Mutations in a nanobody designed against a Synechococcus membrane-anchored protein

The target was a membrane-anchored protein from an unclassified Synechococcus, possibly a single domain of it.

Target sequence: MASPSNLSQKGSLPKWRFWLPLLLQLGIVLLIPARQALTLAVGTTIYLQTAPVDPYDLLRGRYVTLGYVVARRSTLEQLPGWLPDLETPGILYLRLAPPEGDPTQPWRAIGVSREMPKDLQPEEKVLRGWFDGQQLKLGIEEFFIPEAIGDALEEDIRRYPKATRAEVKVDPWGKAALVGLWVGEHRY

Starting nanobody, numbered sequentially along the chain: QVQLQESGGGLVQPGGSLRLSCAASGSVISGNFVGWYRQAPGKQREPVAISLSDGSTLYAEPVKGRFTISRDNAQNKVYLQMNSLKPEDTAVYYCWLFIPVQPEESWGQGTQVTVSS

A model of the two together, with the target as the first chain:
């Protein structure tokens, strides 16, 4: 007794064997840009004080590496919620309050925790990042710039060494996207 | 991906003027870097004029005072007004856009500018 399925199964290869891996590859390639686009679409604009990490080599090819004052271990250690167990590398949540007065000034760090805060005030925001033992990595440490602008950016940073701030979109899950770099009154 | 289309190039006598135009696909001019590069035969592509997101402008030294970049964010266009043209301005001129947040760098196809007697 030959089952009807023997003839069909032996005579064809399932087309999903060729298309499913291809579609999975395409999905993986698109996932990162889609997550970034979500943050840009639903995020709230905040400003963070920043500076180039390596003043000896400000431009590494096609980007500037940025350090954030609120993300340094020395800053995190002084925040409410810092405990010795936070020294272990891992996910941290950084609680931020808006600046007083000018809303385009750097936001202030007001707390740190291993867990997403449950008691956020409506005006507060949270950044989620990976703490490596020295700094909290927020995913916004690289600002890509054209080579032709590099000299102008270096001159502005030297002229206004403490007036550099990042314009950042922060979504409700704590993910950040870098949207601009301000040096004094100039936006890059 | 953003597409850029230049227009306005051509042949002009020394001392003449041309106005280049660049149209971008989508509303991407506002808030980003836009500008013009050029490439003369046998030379590397070089920046000519760049408009920053805050309206500030940067010009290459040979074109300062002669060329003016402008942008129209509402029409999603970038312009280069070229006055007092010299034979050494002969080149293919490229519209250029840089979007830092992606990041993405986009180039036009180029438009030929020839300054000759």
């Amino acid at each position: 007794m030959a089952s009807p399925s023997n003839l069909s199964q032996k005579g064809s290869l399932p087309k999903w064997r060729f298309w499913l891996p291809l579609l999975l590859q395409l999905g993986i390639v698109l996932l990162i840009p889609a997550r970034q686009a979500l943050t840009l679409a639903v995020g709230t604009t905040i400003y963070l004080q920043t500076a180039p990490v390596d003043p000896y080599d400000l431009l590494r090819g096609r980007y500037v590496t940025l350090g954030y004052v609120v993300a340094r271990r020395s800053t995190l250690e002084q925040l409410p919620g810092w405990l010795p167990d936070l020294e272990t590398p891992g996910i941290l949540y950084l609680r931020l309050a808006p600046p007083e007065g000018d809303p385009t000034q750097p936001w202030r760090a007001i707390g740190v925790s291993r867990e997403m805060p449950k008691d956020l005030q409506p005006e507060e925001k949270v950044l989620r990042g990976w703490f490596d033992g020295q700094q909290l990595k927020l995913g916004i440490e690289e600002f890509f710039i054209p080579e032709a602008i590099g000299d102008a950016l270096e001159e502005d940073i030297r002229r206004y060494p403490k007036a550099t701030r990042a314009e950042v979109k922060v979504d409700p899950w704590g993910k950040a996207a870098l949207v601009g770099l301000w040096v004094g009154e100039h936006r890059y | 991906q953003v597409q850029l289309q230049e227009s306005g190039g051509g042949l002009v006598q020394p001392g003449g003027s041309l106005r280049l135009s660049c149209a971008a696909s989508g509303s991407v001019i506002s808030g980003n870097f836009v500008g013009w590069y050029r490439q003369a035969p046998g030379k590397q592509r070089e920046p000519v004029a760049i408009s920053l997101s805050d309206g500030s402008t940067l010009y290459a030294e040979p074109v300062k005072g002669r060329f003016t970049i402008s942008r129209d964010n509402a029409q999603n266009k970038v312009y280069l007004q070229m006055n007092s043209l010299k034979p050494e301005d002969t080149a293919v001129y490229y519209c250029w856009l840089f979007i830092p947040v992606q990041p993405e760098e986009s180039w036009g196809q180029g438009t030929q500018v020839t300054v000759s007697s």

All structures described here, and all gains, losses and ties in binding, were computational estimates rather than measurements.

The first round introduced P103L in the binder's CDR3, where the proline lay against the target's Phe144. The predicted consequence was that binding worsened greatly. The variant could not be placed reliably on the target, possibly because the loop needed the rigidity of proline. The starting design remained the baseline.

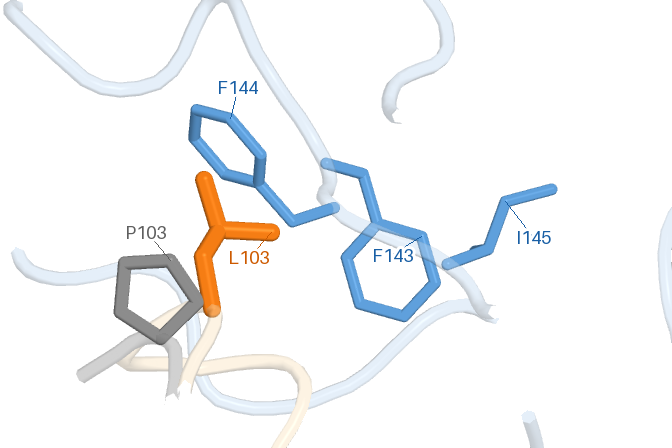
P103L, laid onto the earlier pose, with the old side chain in gray, the new one in orange and target residues Phe143, Phe144 and Ile145 in blue. Each close-up shows one of several predicted models, with close polar atoms joined by dashes; some don't hold up in repeat predictions, and the text doesn't count them.

The next mutation, D54K, replaced a CDR2 aspartate that hydrogen-bonded to the backbone of the target's Arg187. Set against the baseline, its predicted binding was far inferior. No dependable binding mode emerged. A long, positively charged lysine was probably a poor substitute for a short hydrogen-bond acceptor beside an arginine.

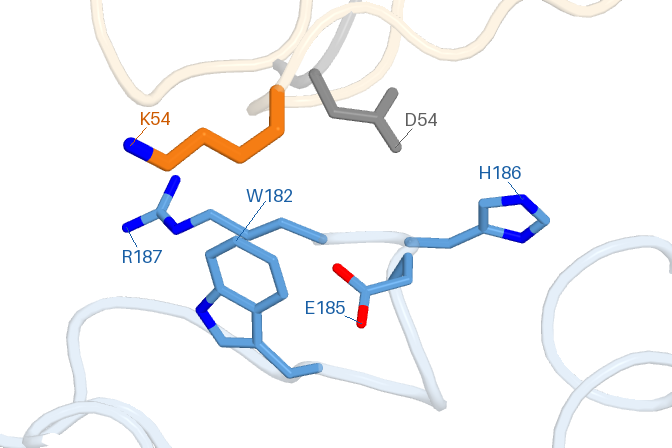
D54K with target residues Trp182, Glu185, His186 and Arg187.

F98M removed a CDR3 ring that rested on the target's Phe144, Ile145 and Pro146. This form of the binder was predicted to grip the target less tightly. Its position was uncertain, but the flexible methionine may have lacked the flat face that this patch favored.

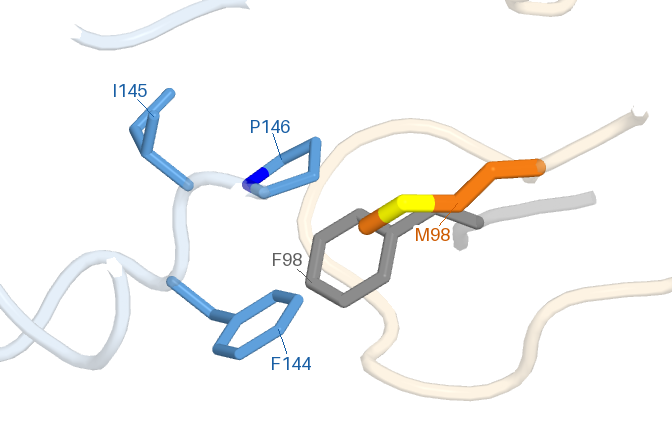
F98M with target residues Phe144, Ile145 and Pro146.

S53G concerned a CDR2 serine that hydrogen-bonded to the target's Arg187, including its backbone. Binding was expected to increase relative to the baseline. The glycine only grazed Arg187, and the binder's Leu52 lost contact with the target's Ile149, so the contacts did not explain the gain. Glycine may have allowed a more comfortable backbone conformation. S53G entered the baseline.

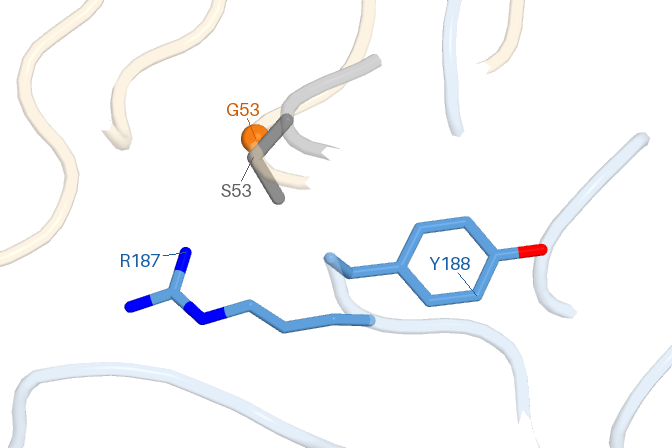
S53G with target residues Arg187 and Tyr188.

P103V returned to the binder proline beside the target's Phe144. Its computed affinity came out behind the baseline. Valine still met Phe144, while the binder's Leu52 and Val101 gained contacts with the target's Ile149 and Leu40, respectively. That these did not help again suggested that proline mattered for the shape of the loop.

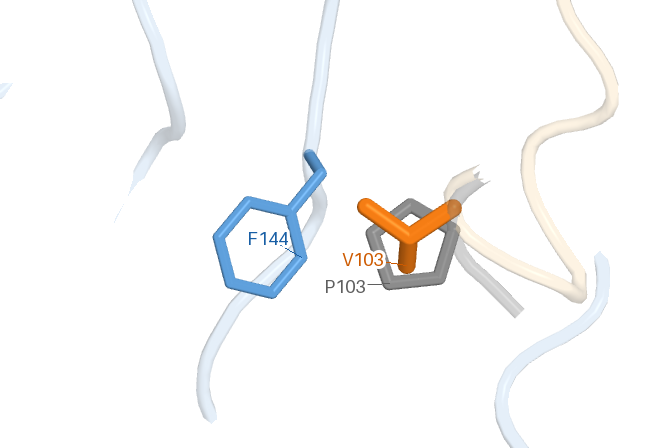
P103V with target residue Phe144.

P100L altered another CDR3 proline, which had touched the target's Phe143 in the starting complex. In the prediction, binding worsened sharply. The variant had no well-defined placement, perhaps because leucine both loosened the loop and demanded more room.

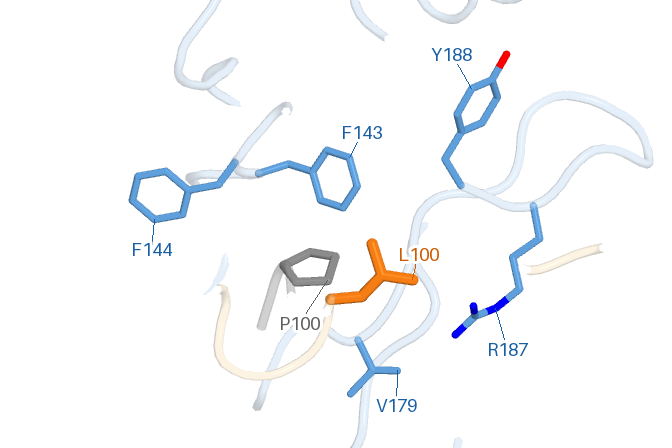
P100L with target residues Phe143, Phe144, Val179, Arg187 and Tyr188.

G53D put a carboxylate on the binder where glycine had lightly brushed the target's Arg187. Compared with the baseline, its modelled binding was much inferior. A salt bridge might have seemed possible, but no credible complex was obtained, which suggested that charge could not offset the cost of a side chain here.

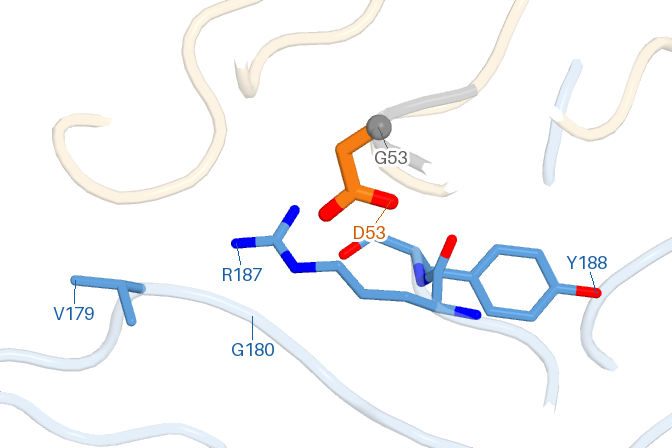
G53D, laid onto the earlier pose, with target residues Val179, Gly180, Arg187 and Tyr188.

S56Y enlarged a CDR2 serine that, in the baseline, both touched and hydrogen-bonded to the target's His186. The tyrosine form was predicted to hold the target far less tightly. Its placement was unresolved, although the large ring may have been unable to reproduce the serine's short-range bond.

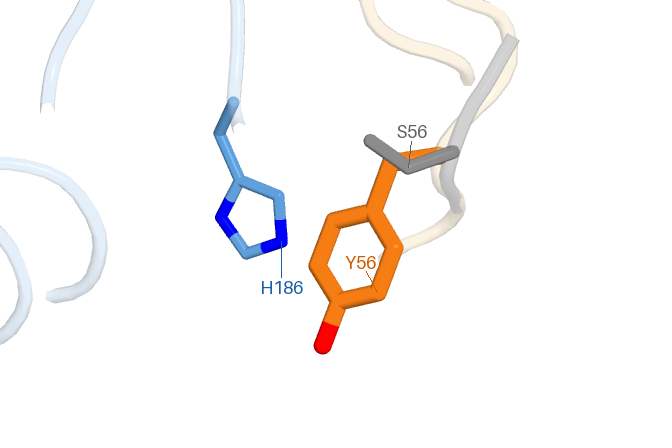
S56Y with target residue His186.

P103L was then tested in the binder carrying Gly53, again replacing the proline that met the target's Phe144. Binding was expected to fall steeply from the baseline. As before, no reliable arrangement was found, so the change in CDR2 had apparently not eased the need for this proline.

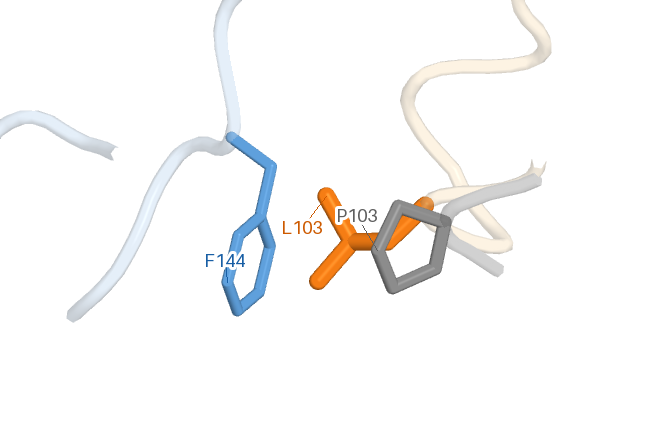
P103L, laid onto the earlier pose, with target residue Phe144.

G53W placed the largest side chain at the binder position that just reached the target's Arg187. Its predicted affinity came out far behind. The variant could not be positioned with confidence, consistent with there being little room between this part of CDR2 and the target.

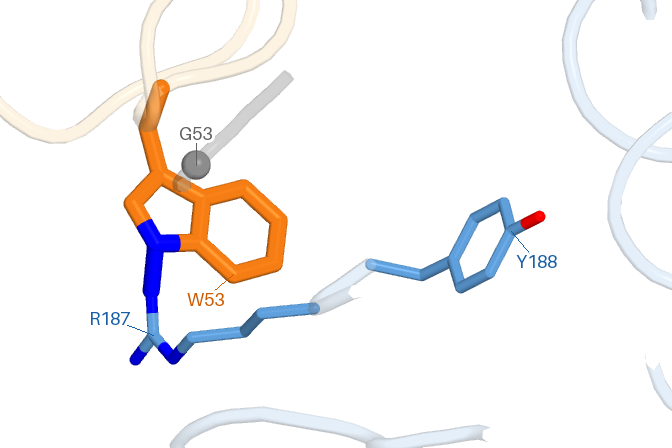
G53W with target residues Arg187 and Tyr188.

F33L reduced a CDR1 side chain that contacted the target's Pro146, Ile149 and Tyr188. The computed consequence was that binding improved. Leucine kept Ile149 and Tyr188 but released Pro146, and the binder's Phe98 lost the target's Ile145. In exchange, the binder's Gly53 formed a backbone-to-backbone hydrogen bond with the target's Arg187, its Ile50 reached the target's Ala148, and its Asp54 met the target's His186. The smaller hydrophobic residue probably let CDR2 settle closer. F33L joined S53G in the baseline.

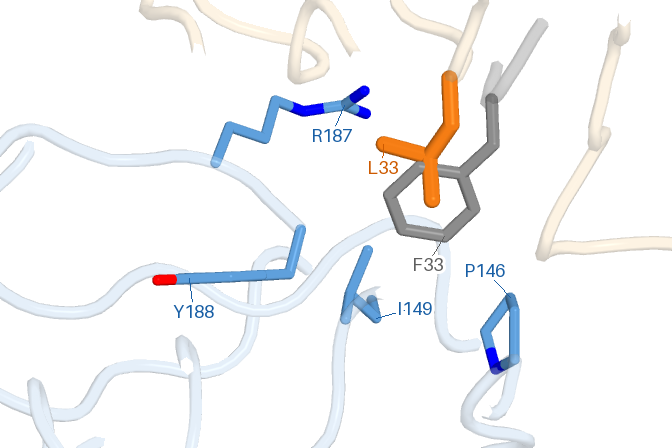
F33L with target residues Pro146, Ile149, Arg187 and Tyr188.

I29F changed a CDR1 residue that had no persistent contact with the target. Set against the baseline, its predicted binding was essentially indistinguishable. Phenylalanine made no lasting contact either, presumably because the position lay outside the interface, and the mutation was not retained.

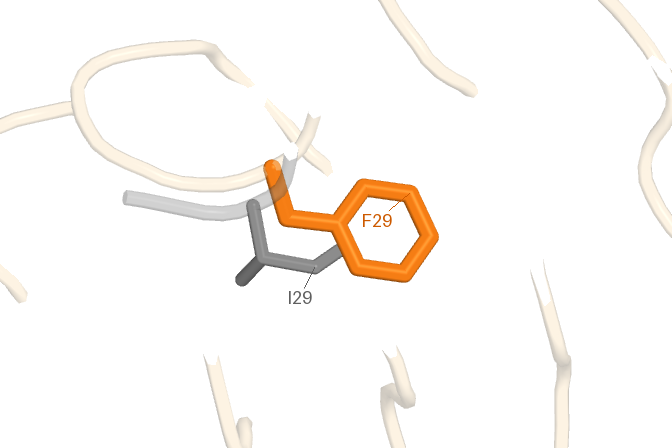
I29F, with no target residue near enough to be drawn.

F98H exchanged the binder's ring lying on the target's Phe144 and Pro146 for a smaller, more polar one. This form was predicted to grip the target more tightly. Histidine preserved both contacts, while the binder's Pro100 gained the target's Tyr188 and its Val101 gained the target's Phe143 and Leu178. Unlike methionine, histidine kept a planar face, and its smaller size may have let CDR3 seat more fully. F98H was added to the baseline.

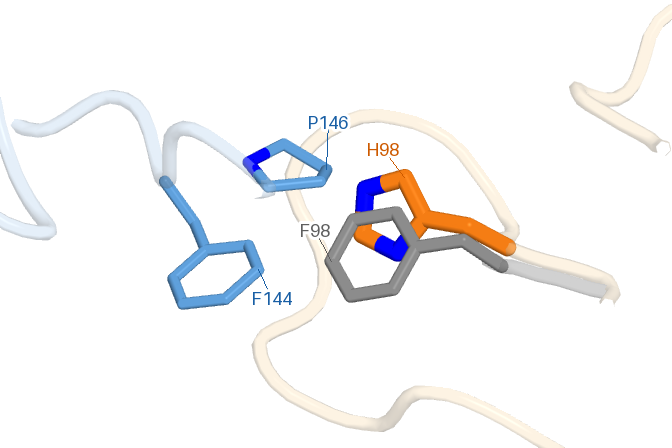
F98H with target residues Phe144 and Pro146.

P100V replaced the binder proline that now rested on the target's Tyr188. Binding was expected to decrease relative to the baseline. Valine met the target's Phe143 instead. The binder's Val101 traded the target's Phe143 and Leu178 for Leu40, and its Glu105 lost the target's Phe144. As with leucine, removing the proline probably disturbed the loop's conformation.

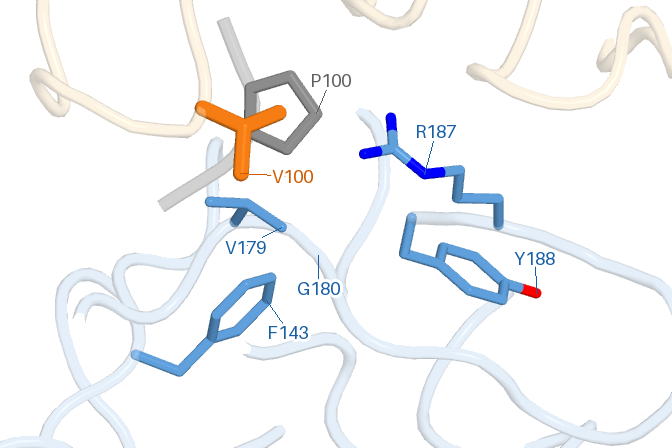
P100V with target residues Phe143, Val179, Gly180, Arg187 and Tyr188.

G53V added a branched side chain to the binder glycine whose backbone now bonded to that of the target's Arg187. Its modelled affinity came out behind the baseline. Valine kept the bond and also pressed against Arg187. However, the target's Ile149 passed from the binder's Leu33 to its Leu58, and the binder's Glu105 lost the target's Phe144. Even modest bulk here seemed to shift the binder's seating.

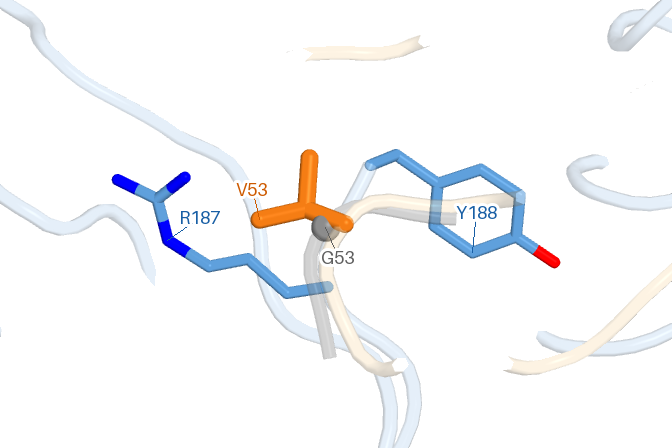
G53V with target residues Arg187 and Tyr188.

D54G removed the binder side chain that lay against the target's Glu185 and His186 and hydrogen-bonded to the backbone of Arg187. Predicted binding worsened greatly. Glycine only skimmed Glu185 and Arg187, and the bond was gone. The binder's Ser56 gained contact with the target's His186, but its Glu105 lost the target's Phe144. The aspartate had probably anchored CDR2.

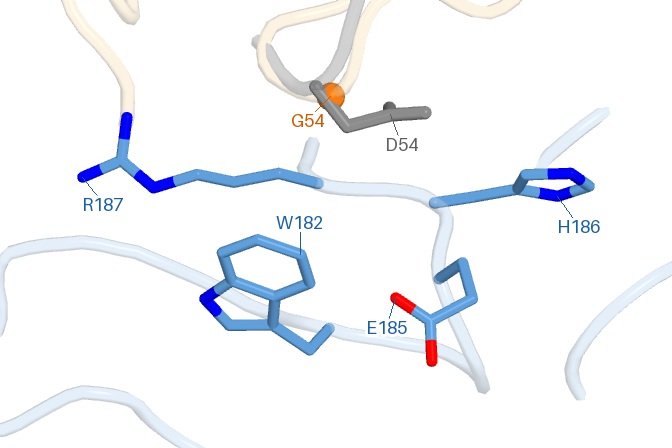
D54G with target residues Trp182, Glu185, His186 and Arg187.

D54V substituted a small hydrophobic residue for the same binder aspartate, beside the target's Glu185, His186 and Arg187. Against the baseline, its computed binding was inferior. Valine touched the target's Trp182 and Arg187 and bonded to the latter backbone to backbone, while the binder's Glu105 again lost the target's Phe144. These new contacts may have limited the damage compared with glycine or lysine, but apparently did not replace the carboxylate.

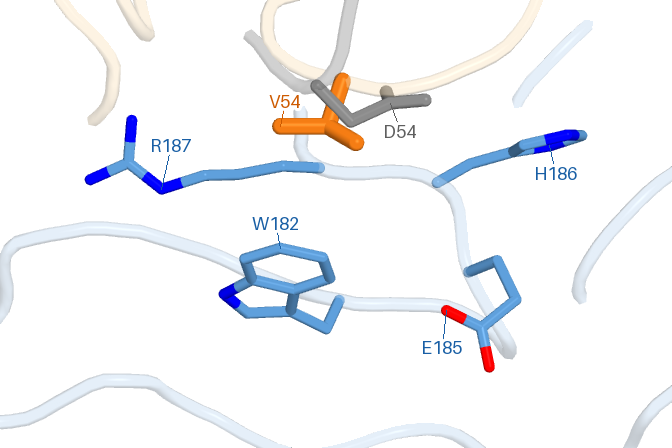
D54V with target residues Trp182, Glu185, His186 and Arg187.

The best design therefore carried S53G, F33L and F98H. It was predicted to bind far better than the starting nanobody, although its modelled interface was only moderately certain.

Final sequence: QVQLQESGGGLVQPGGSLRLSCAASGSVISGNLVGWYRQAPGKQREPVAISLGDGSTLYAEPVKGRFTISRDNAQNKVYLQMNSLKPEDTAVYYCWLHIPVQPEESWGQGTQVTVSS

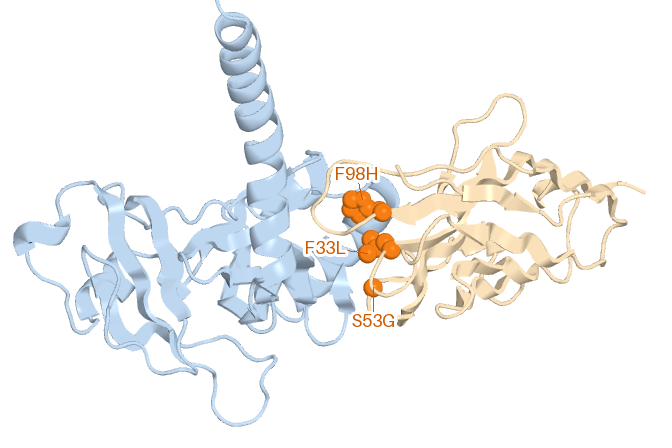
The whole final complex, with the target in pale blue, the binder in pale orange and the side chains that differ from the start as orange spheres.

The predictions favored a binder that combined hydrogen bonds to one target strand with compact contacts on the adjoining hydrophobic surface. The target's Arg187 was bonded by the binder's Gly31, Gly53 and Asp54. Position 53 did best with no side chain, and position 54 with aspartate. Nearby, the binder's Leu33 covered the target's Ile149 and Tyr188, and its Leu52 covered His186 and Tyr188. In CDR3, the small ring of His98 suited the target's Phe144 and Pro146, Val101 met the target's Phe143, Leu178 and Val179, and Pro100 and Pro103 probably held the loop in shape. The binder's Tyr37, Pro47, Ile50 and Leu58 lined the target helix at Ala148 and Ala152, and its Trp96 touched the target's Pro146, but these positions were not varied. The predictions disfavored any tested side chain at binder position 53, loss of Asp54, tyrosine at 56, methionine at 98, and replacement of Pro100 or Pro103.